Client: The target is an antibiotic biosynthesis monooxygenase from Actinomycetota. Its site combines a strand edge, a loop and hydrophobic patches, so a minibinder must satisfy polar backbone groups while covering nonpolar side chains.

Target: MYAVQFIFNPGTYDDEFHVLDDSIEQFVAELPGFLGVEKWVKPETDIKNSIYYFETKEALTQLARFGNHREAKGKVARWYDGYQVVITEVIAAYGDGNIPSIASTIKGKSAFYSG

Starting binder: GVETIKVDKDVTIQEVIQKAIEAAREGREVIIDATFEYEGDDGDNDTVVDATIKAVKKGNTWWVIVYRTRRNPKTGEPLYYQEITIKVR

Computed backbone of the complex, before any changes:
Amino acid sequence: MYAVQFIFNPGTYDDEFHVLDDSIEQFVAELPGFLGVEKWVKPETDIKNSIYYFETKEALTQLARFGNHREAKGKVARWYDGYQVVITEVIAAYGDGNIPSIASTIKGKSAFYSG
Amino acid sequence: GVETIKVDKDVTIQEVIQKAIEAAREGREVIIDATFEYEGDDGDNDTVVDATIKAVKKGNTWWVIVYRTRRNPKTGEPLYYQEITIKVR
């Protein structure tokens, strides 16, 4: 299972951004191997983290290709006052159950059983 | 059917999400409205978490959607928002 973290400060969004964002949402919702998305927001700051989860590396690669094809029209520097992408393979996920995550929901117990 | 329940502090949000996933796998739409409280020994560190957890069908795909807000128990002001969208088979 792979986690793709999109960490960003929102800048100025326009109509082109909203069209692109909607098309990415539609594409990823139908993408085989997409597991879900979790969004973390602290109200006192502009920083957001959107974490996309994929069963396979192929699935996250297909989303990246889709985004790159459409990005030829876009101006990401205007839409974000900063961003970074962190791509990780989830080795394990666990907790006390009081903070939910897609990683804990899918990988929690099975990650410890090996089998 | 659509369900609205208040969950006591002996049940974790992760357990409620698993129940919503189970409902989705059984073809049942549900809405679970839940409040979770963490007791602090000094009272100033208490935390309240409000969550709405939905199992819904969109087209041929089932989804579990979680809206979670951690609040300051004294002021009611939100400290964190979390939104989770889970694709269910």
């Amino acid at each position: 299972m792979y986690a793709v973290q999109f960490i960003f400060n929102p800048g100025t969004y326009d109509d082109e951004f909203h069209v692109l964002d909607d098309s990415i949402e539609q594409f990823v919702a139908e993408l085989p191997g997409f597991l879900g998305v979790e969004k973390w927001v602290k109200p006192e700051t502009d920083i957001k983290n959107s974490i996309y989860y994929f069963e396979t590396k192929e699935a996250l690669t297909q989303l990246a290709r889709f985004g790159n094809h459409r990005e030829a029209k876009g101006k990401v520097a205007r839409w974000y006052d900063g961003y970074q992408v962190v791509i990780t393979e989830v080795i394990a996920a666990y907790g006390d159950g009081n903070i939910p995550s897609i990683a804990s929901t899918i990988k929690g117990k099975s990650a410890f059983y090996s089998g | 059917g659509v369900e609205t329940i208040k969950v006591d502090k002996d049940v974790t949000i992760q357990e409620v999400i698993q129940k919503a996933i189970e409902a989705a796998r059984e073809g049942r739409e549900v809405i679970i409205d839940a409040t979770f409280e963490y007791e602090g020994d000094d009272g100033d560190n208490d935390t309240v978490v409000d969550a709405t957890i939905k199992a819904v069908k969109k087209g041929n795909t089932w989804w579990v959607i979680v809206y979670r807000t951690r609040r300051n128990p004294k002021t009611g002001e939100p400290l964190y928002y979390q939104e989770i969208t889970i694709k269910v088979r």

Consultant: Binder strand 4 pairs with target L35 to V41, while helix 1 meets the target loop at G97 to P100. All structures and outcomes here are computed predictions, untested by experiment. Each round modifies the best design so far, the template.

Client: We begin with R68L, E83K and I84N. Binder R68 touches target P100, E83 pairs with target K39, and I84 contacts target E38, P100 and I102. Is this variant worse?

Consultant: No, it is predicted to be better and becomes the template. L68 and K83 keep those contacts, N84 retains target E38 and I102, and binder Y38 and R70 gain hydrogen bonds to target N98. The loop may fit better, though no single substitution can take credit.

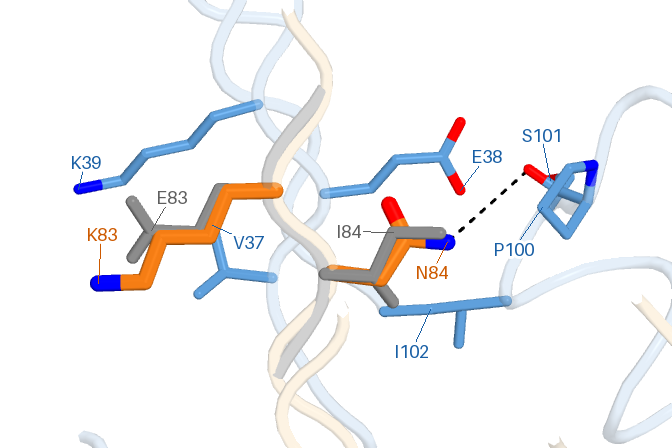
I84N and E83K near target E38, K39 and I102, with old side chains gray, new ones orange and target residues blue. Dashes in these pictures mark polar contacts in a single prediction; the description keeps to bonds found in a majority of the models.

Client: Binder R70 bonds to target N98's backbone. K87 bonds to target A29 and L35 and lies against F34. How would you tag R70E with K87A: better, worse or tie?

Consultant: Far worse, in the prediction. The binder has no reliable placement, so lost side-chain hydrogen bonds are only a possible cause.

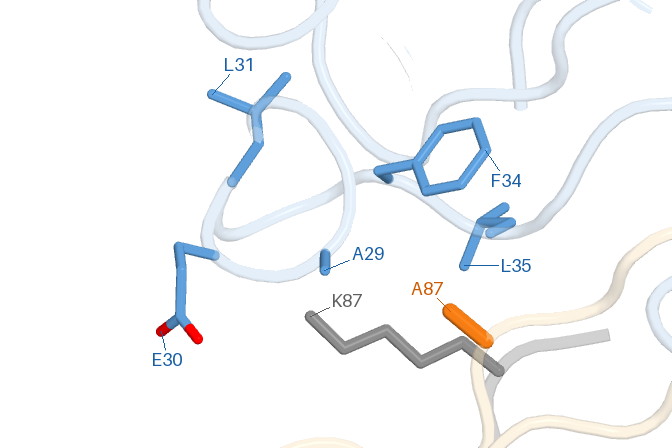
K87A near target A29, F34 and L35.

Client: Binder T12 touches target G97, I13 meets target G97 and P100, and N84 meets target E38 and I102. Should T12Y, I13Y and N84D enhance or reduce affinity?

Consultant: They are expected to reduce it sharply. No dependable complex emerges. The tyrosines may crowd the loop, or aspartate may repel target E38.

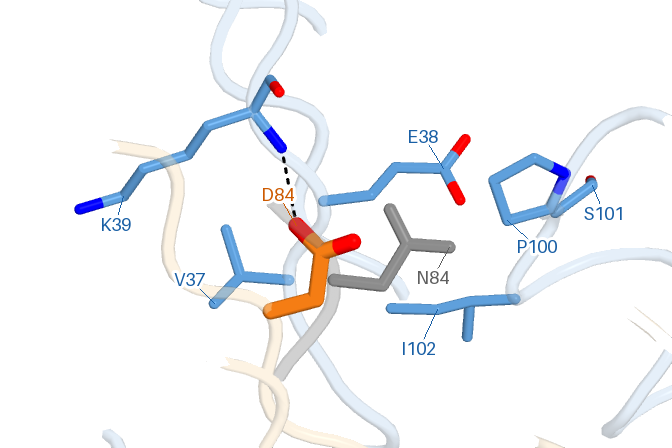
N84D near target E38, P100 and I102.

Client: Binder Q14 bonds to target G97 and T105. Y81 pairs with target V41 and covers V41 and P43. Verdict on Q14D with Y81K?

Consultant: Neutral, as modelled, so the template stays. The T105 bond and the ring's packing go, but the surviving backbone bonds may suffice.

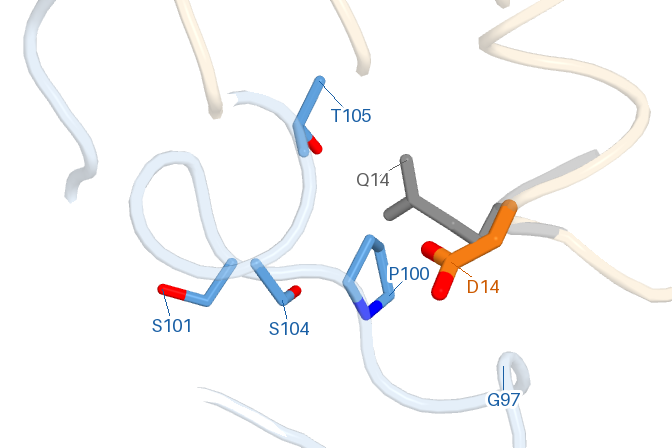
Q14D near target G97 and T105.

Client: What happens with Y81K and N84Q, replacing the ring on target V41 and P43 and the amide against target E38 and I102?

Consultant: Binding probably stays level. Q84 keeps those neighbors, suggesting either amide fits. Binder Q14 gains a bond to target S101, perhaps offsetting the lost ring packing and binder R70's lost bond.

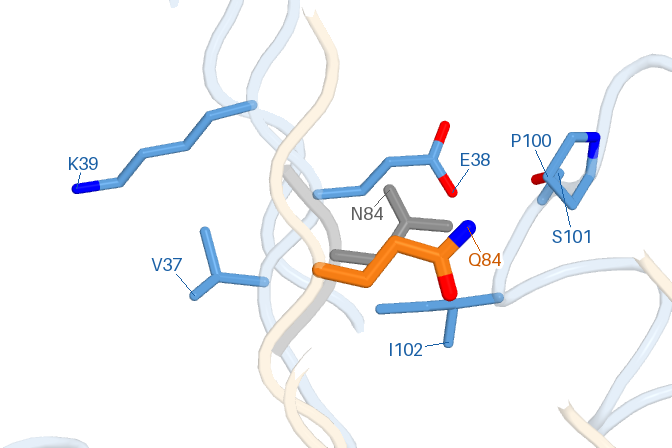
N84Q near target E38 and I102.

Client: Binder I17 touches target P100, Y80 grazes target V41 to P43, and Q82 contacts target W40 and bonds to P100's backbone. Should I17Y, Y80E and Q82S bring improvement?

Consultant: No, expect a steep decline. Y17 touches target P100 and S101, and E80 and S82 touch target W40. Serine seems too short for the P100 bond, and binder Y38 and R70 lose their bonds to target N98, although others form elsewhere.

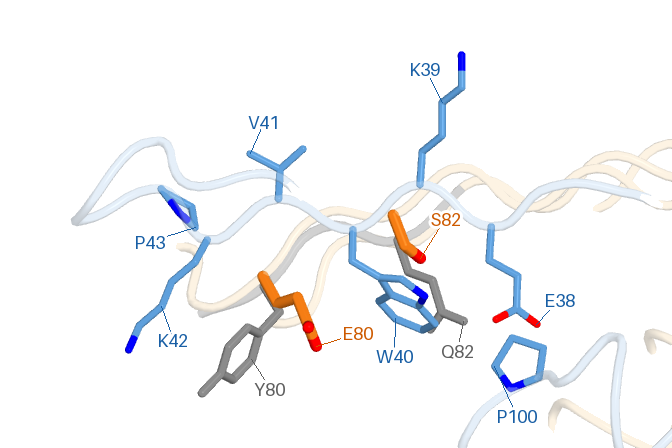
Y80E and Q82S near target W40 and P100.

Client: Binder I13 bonds to target G97 and touches P100, while Y38 bonds to target N98. Is the I13V, Y38F variant worse?

Consultant: No, it is predicted to be equivalent. V13 keeps its contacts, and both new residues touch target N98, so the tyrosine hydroxyl looks dispensable.

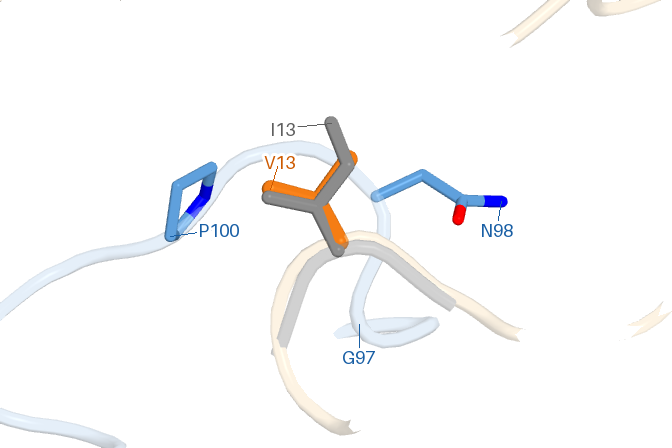
I13V near target G97, N98 and P100.

Client: Binder K83 pairs with target K39, and R89 forms a salt bridge with target E55. Better, worse or tie for K83Q with R89M?

Consultant: A computed tie. Q83 preserves the backbone pairing. M89 makes no lasting contact, suggesting the bridge contributes little.

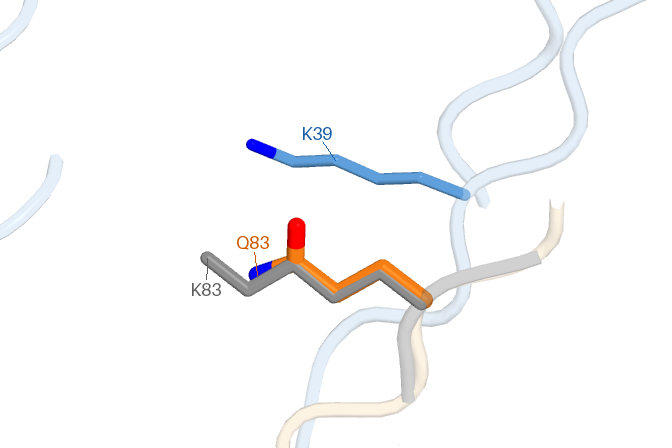
K83Q near target K39.

Client: Binder R70 bonds to target N98, and T85 pairs with target V37. Is R70Y with T85W affinity-enhancing or affinity-reducing?

Consultant: It is expected to be neither. Y70 rests on target W40, and W85 adds packing against V37, perhaps just compensating for the lost N98 bond.

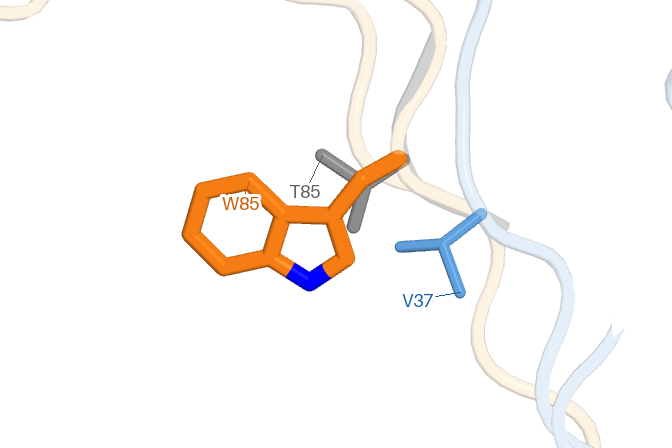
T85W near target V37.

Client: Binder Q18 skims target T105, K87 holds target A29, F34 and L35, and R89 bridges to target E55. Verdict on Q18M, K87R and R89M?

Consultant: Predicted neutral. M18 stays marginal and the bridge disappears. R87 keeps target L35 and bonds to the backbone of target L31, so another long hydrogen-bond donor apparently serves.

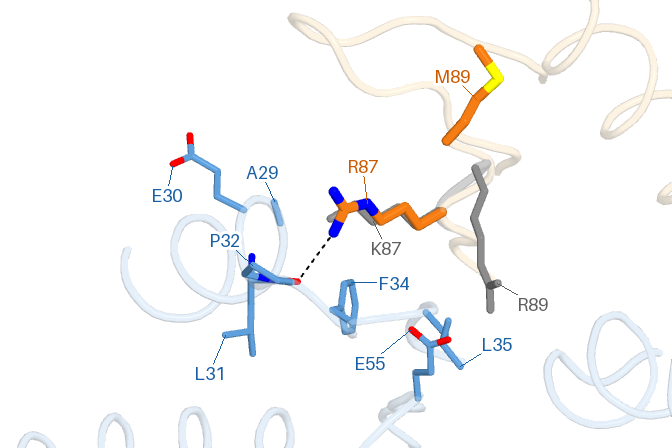
K87R and R89M near target L31, L35 and E55.

Client: Binder R28 and G40 lack stable target contacts, while N84 meets target E38 and I102. What happens with R28E, G40S and N84L?

Consultant: Binding probably deteriorates greatly. E28 and S40 remain uninvolved, L84 touches target E38, P100 and S101, and binder W63 and K87 lose target F34. Leucine may shift the strand, though the other substitutions could disturb the binder's fold.

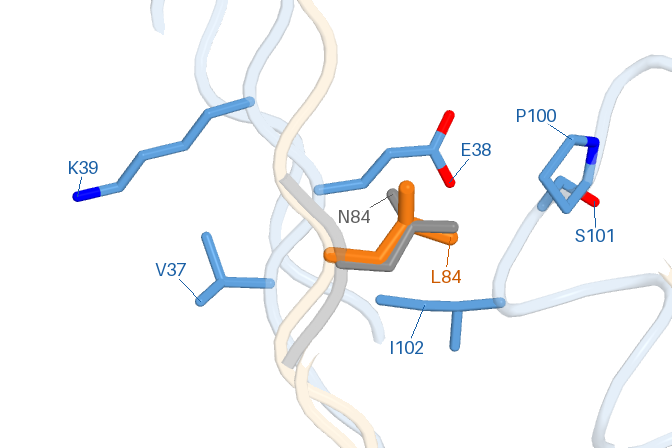
N84L near target E38, P100 and S101.

Client: Binder Y38 bonds to target N98, and K83 pairs with target K39. Should Y38F with K83E improve things?

Consultant: No, expect no meaningful change. F38 still touches N98, and E83 still pairs. Charge reversal is probably tolerated because this position binds through its backbone.

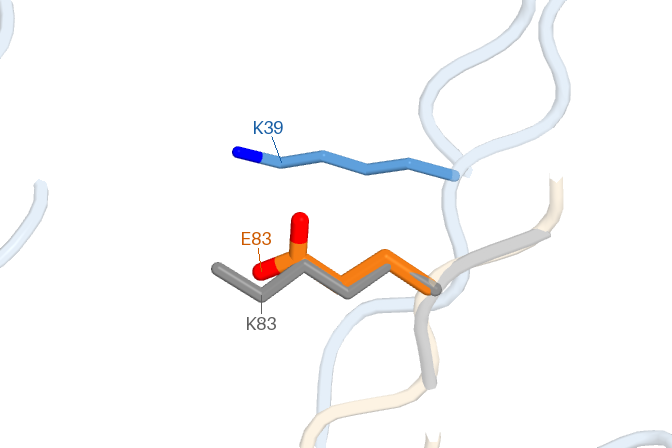
K83E near target K39.

Client: Binder L79 brushes target K42 to E44, Q82 engages target W40 and P100, and K87 holds target A29, F34 and L35. Is the L79Y, Q82T, K87V variant worse?

Consultant: Yes, it is predicted to be far worse. No convincing bound arrangement appears. Short, branched residues at 82 and 87 plausibly cannot reach the target's backbone.

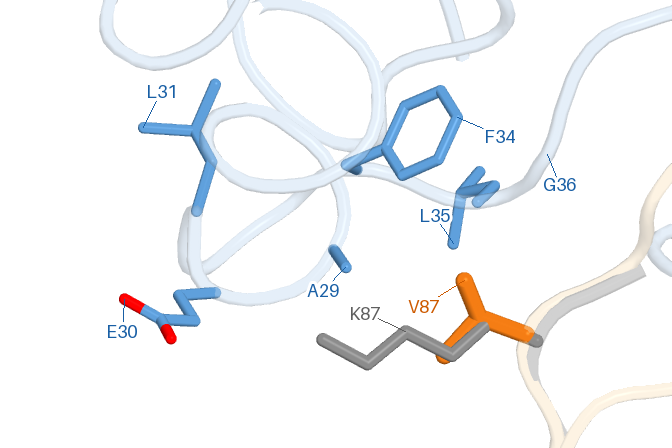
K87V near target A29, F34 and L35.

Client: Binder Y81 covers target V41 and P43, I86 touches target I102, and K87 reaches target A29, F34 and L35. Better, worse or tie for Y81S, I86L and K87A?

Consultant: Worse, as modelled. S81 and A87 keep only backbone bonds, and L86 moves to target I106. Losing the ring at 81 is tolerated in earlier rounds, so suspicion leans toward 86 or 87.

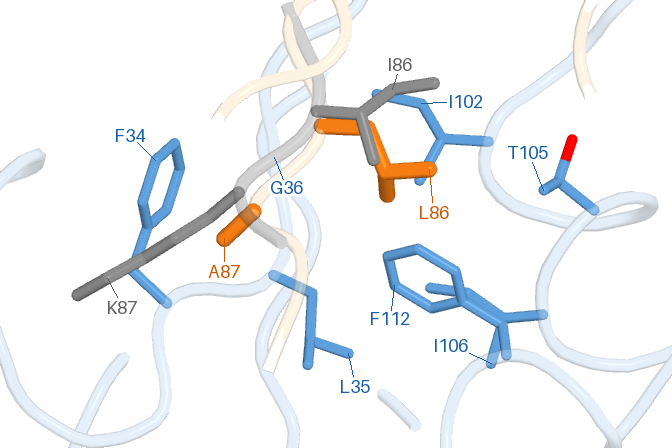
K87A and I86L near target F34, L35, I102 and I106.

Client: Binder D42 has no persistent target contact, and P78 touches target P43. Should D42N with P78V enhance or reduce affinity?

Consultant: They are expected to enhance it, and this becomes the template. N42 stays uninvolved, V78 still touches P43, and binder R70 loses its bond to target N98. These contacts do not explain the gain.

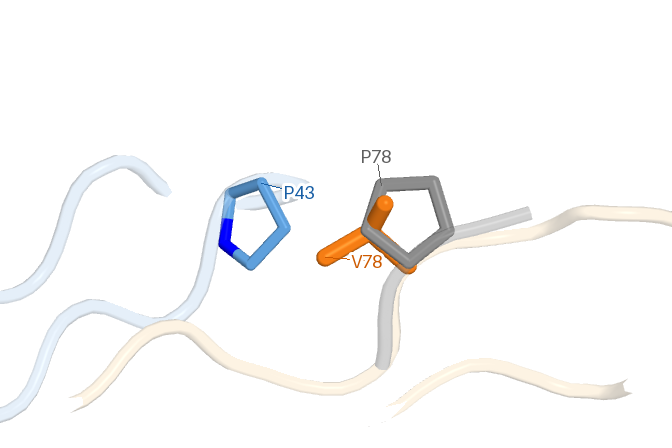
P78V near target P43.

Client: Binder W63 covers target A29 and F34, E77 sits near the like-charged target E44, and Y81 covers target V41 and P43. Verdict on W63H, E77D and Y81Q?

Consultant: Predicted detrimental. H63 only grazes A29, D77 has no stable contact, Q81 keeps just its backbone bond, and binder N84 loses a bond that the template makes to target P100. Reduced hydrophobic coverage probably outweighs any relief of repulsion.

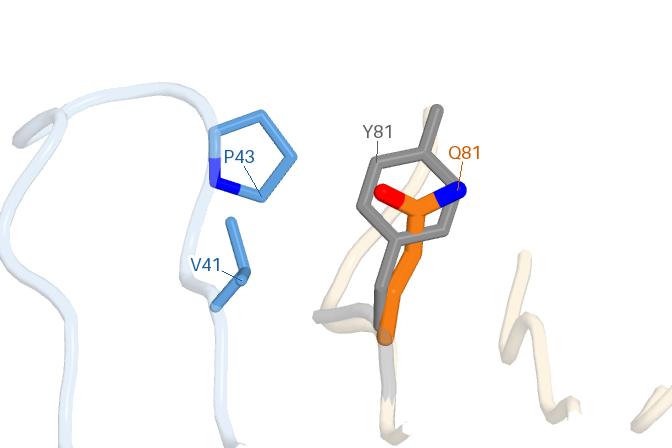
Y81Q near target V41 and P43.

Client: Which design is best overall?

Consultant: The one carrying D42N, R68L, P78V, E83K and I84N. It is predicted to be far better than the start, with a confidently modelled interface.

Final binder: GVETIKVDKDVTIQEVIQKAIEAAREGREVIIDATFEYEGDNGDNDTVVDATIKAVKKGNTWWVIVYLTRRNPKTGEVLYYQKNTIKVR

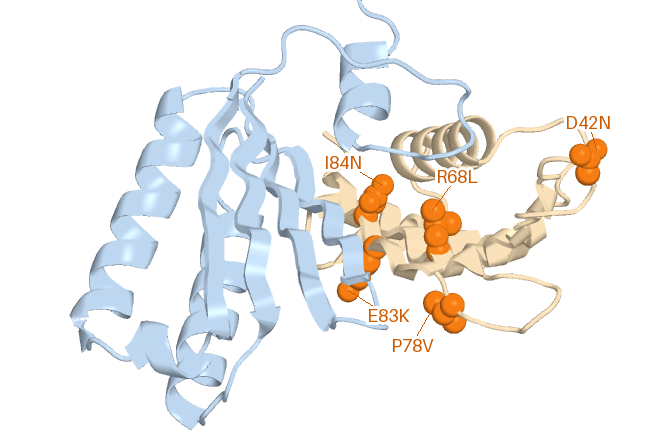
The final complex, with the target pale blue, the binder pale orange and side chains that differ from the start as orange spheres.

Client: What does this target want from a binder?

Consultant: The predictions favor a strand whose positions 81, 83, 85 and 87 pair with the backbone of target V41, K39, V37 and L35, with considerable side-chain freedom at 83 and 85. They also favor side chains that donate hydrogen bonds to the target's backbone: glutamine at 82, a neutral amide at 84, and lysine or arginine at 87.

Nonpolar packing completes the modelled interface, with binder 13, 17 and 68 on target P100, isoleucine at 86 on target I102, an aromatic ring at 38 on target N98, and tryptophan at 63 over target A29 and F34.

The predictions disfavor designs that shorten 82 or 87, shrink 63, place aspartate or leucine at 84, or bring tyrosines into 12, 13 or 17. Because the substitutions come in groups, each preference remains an inference.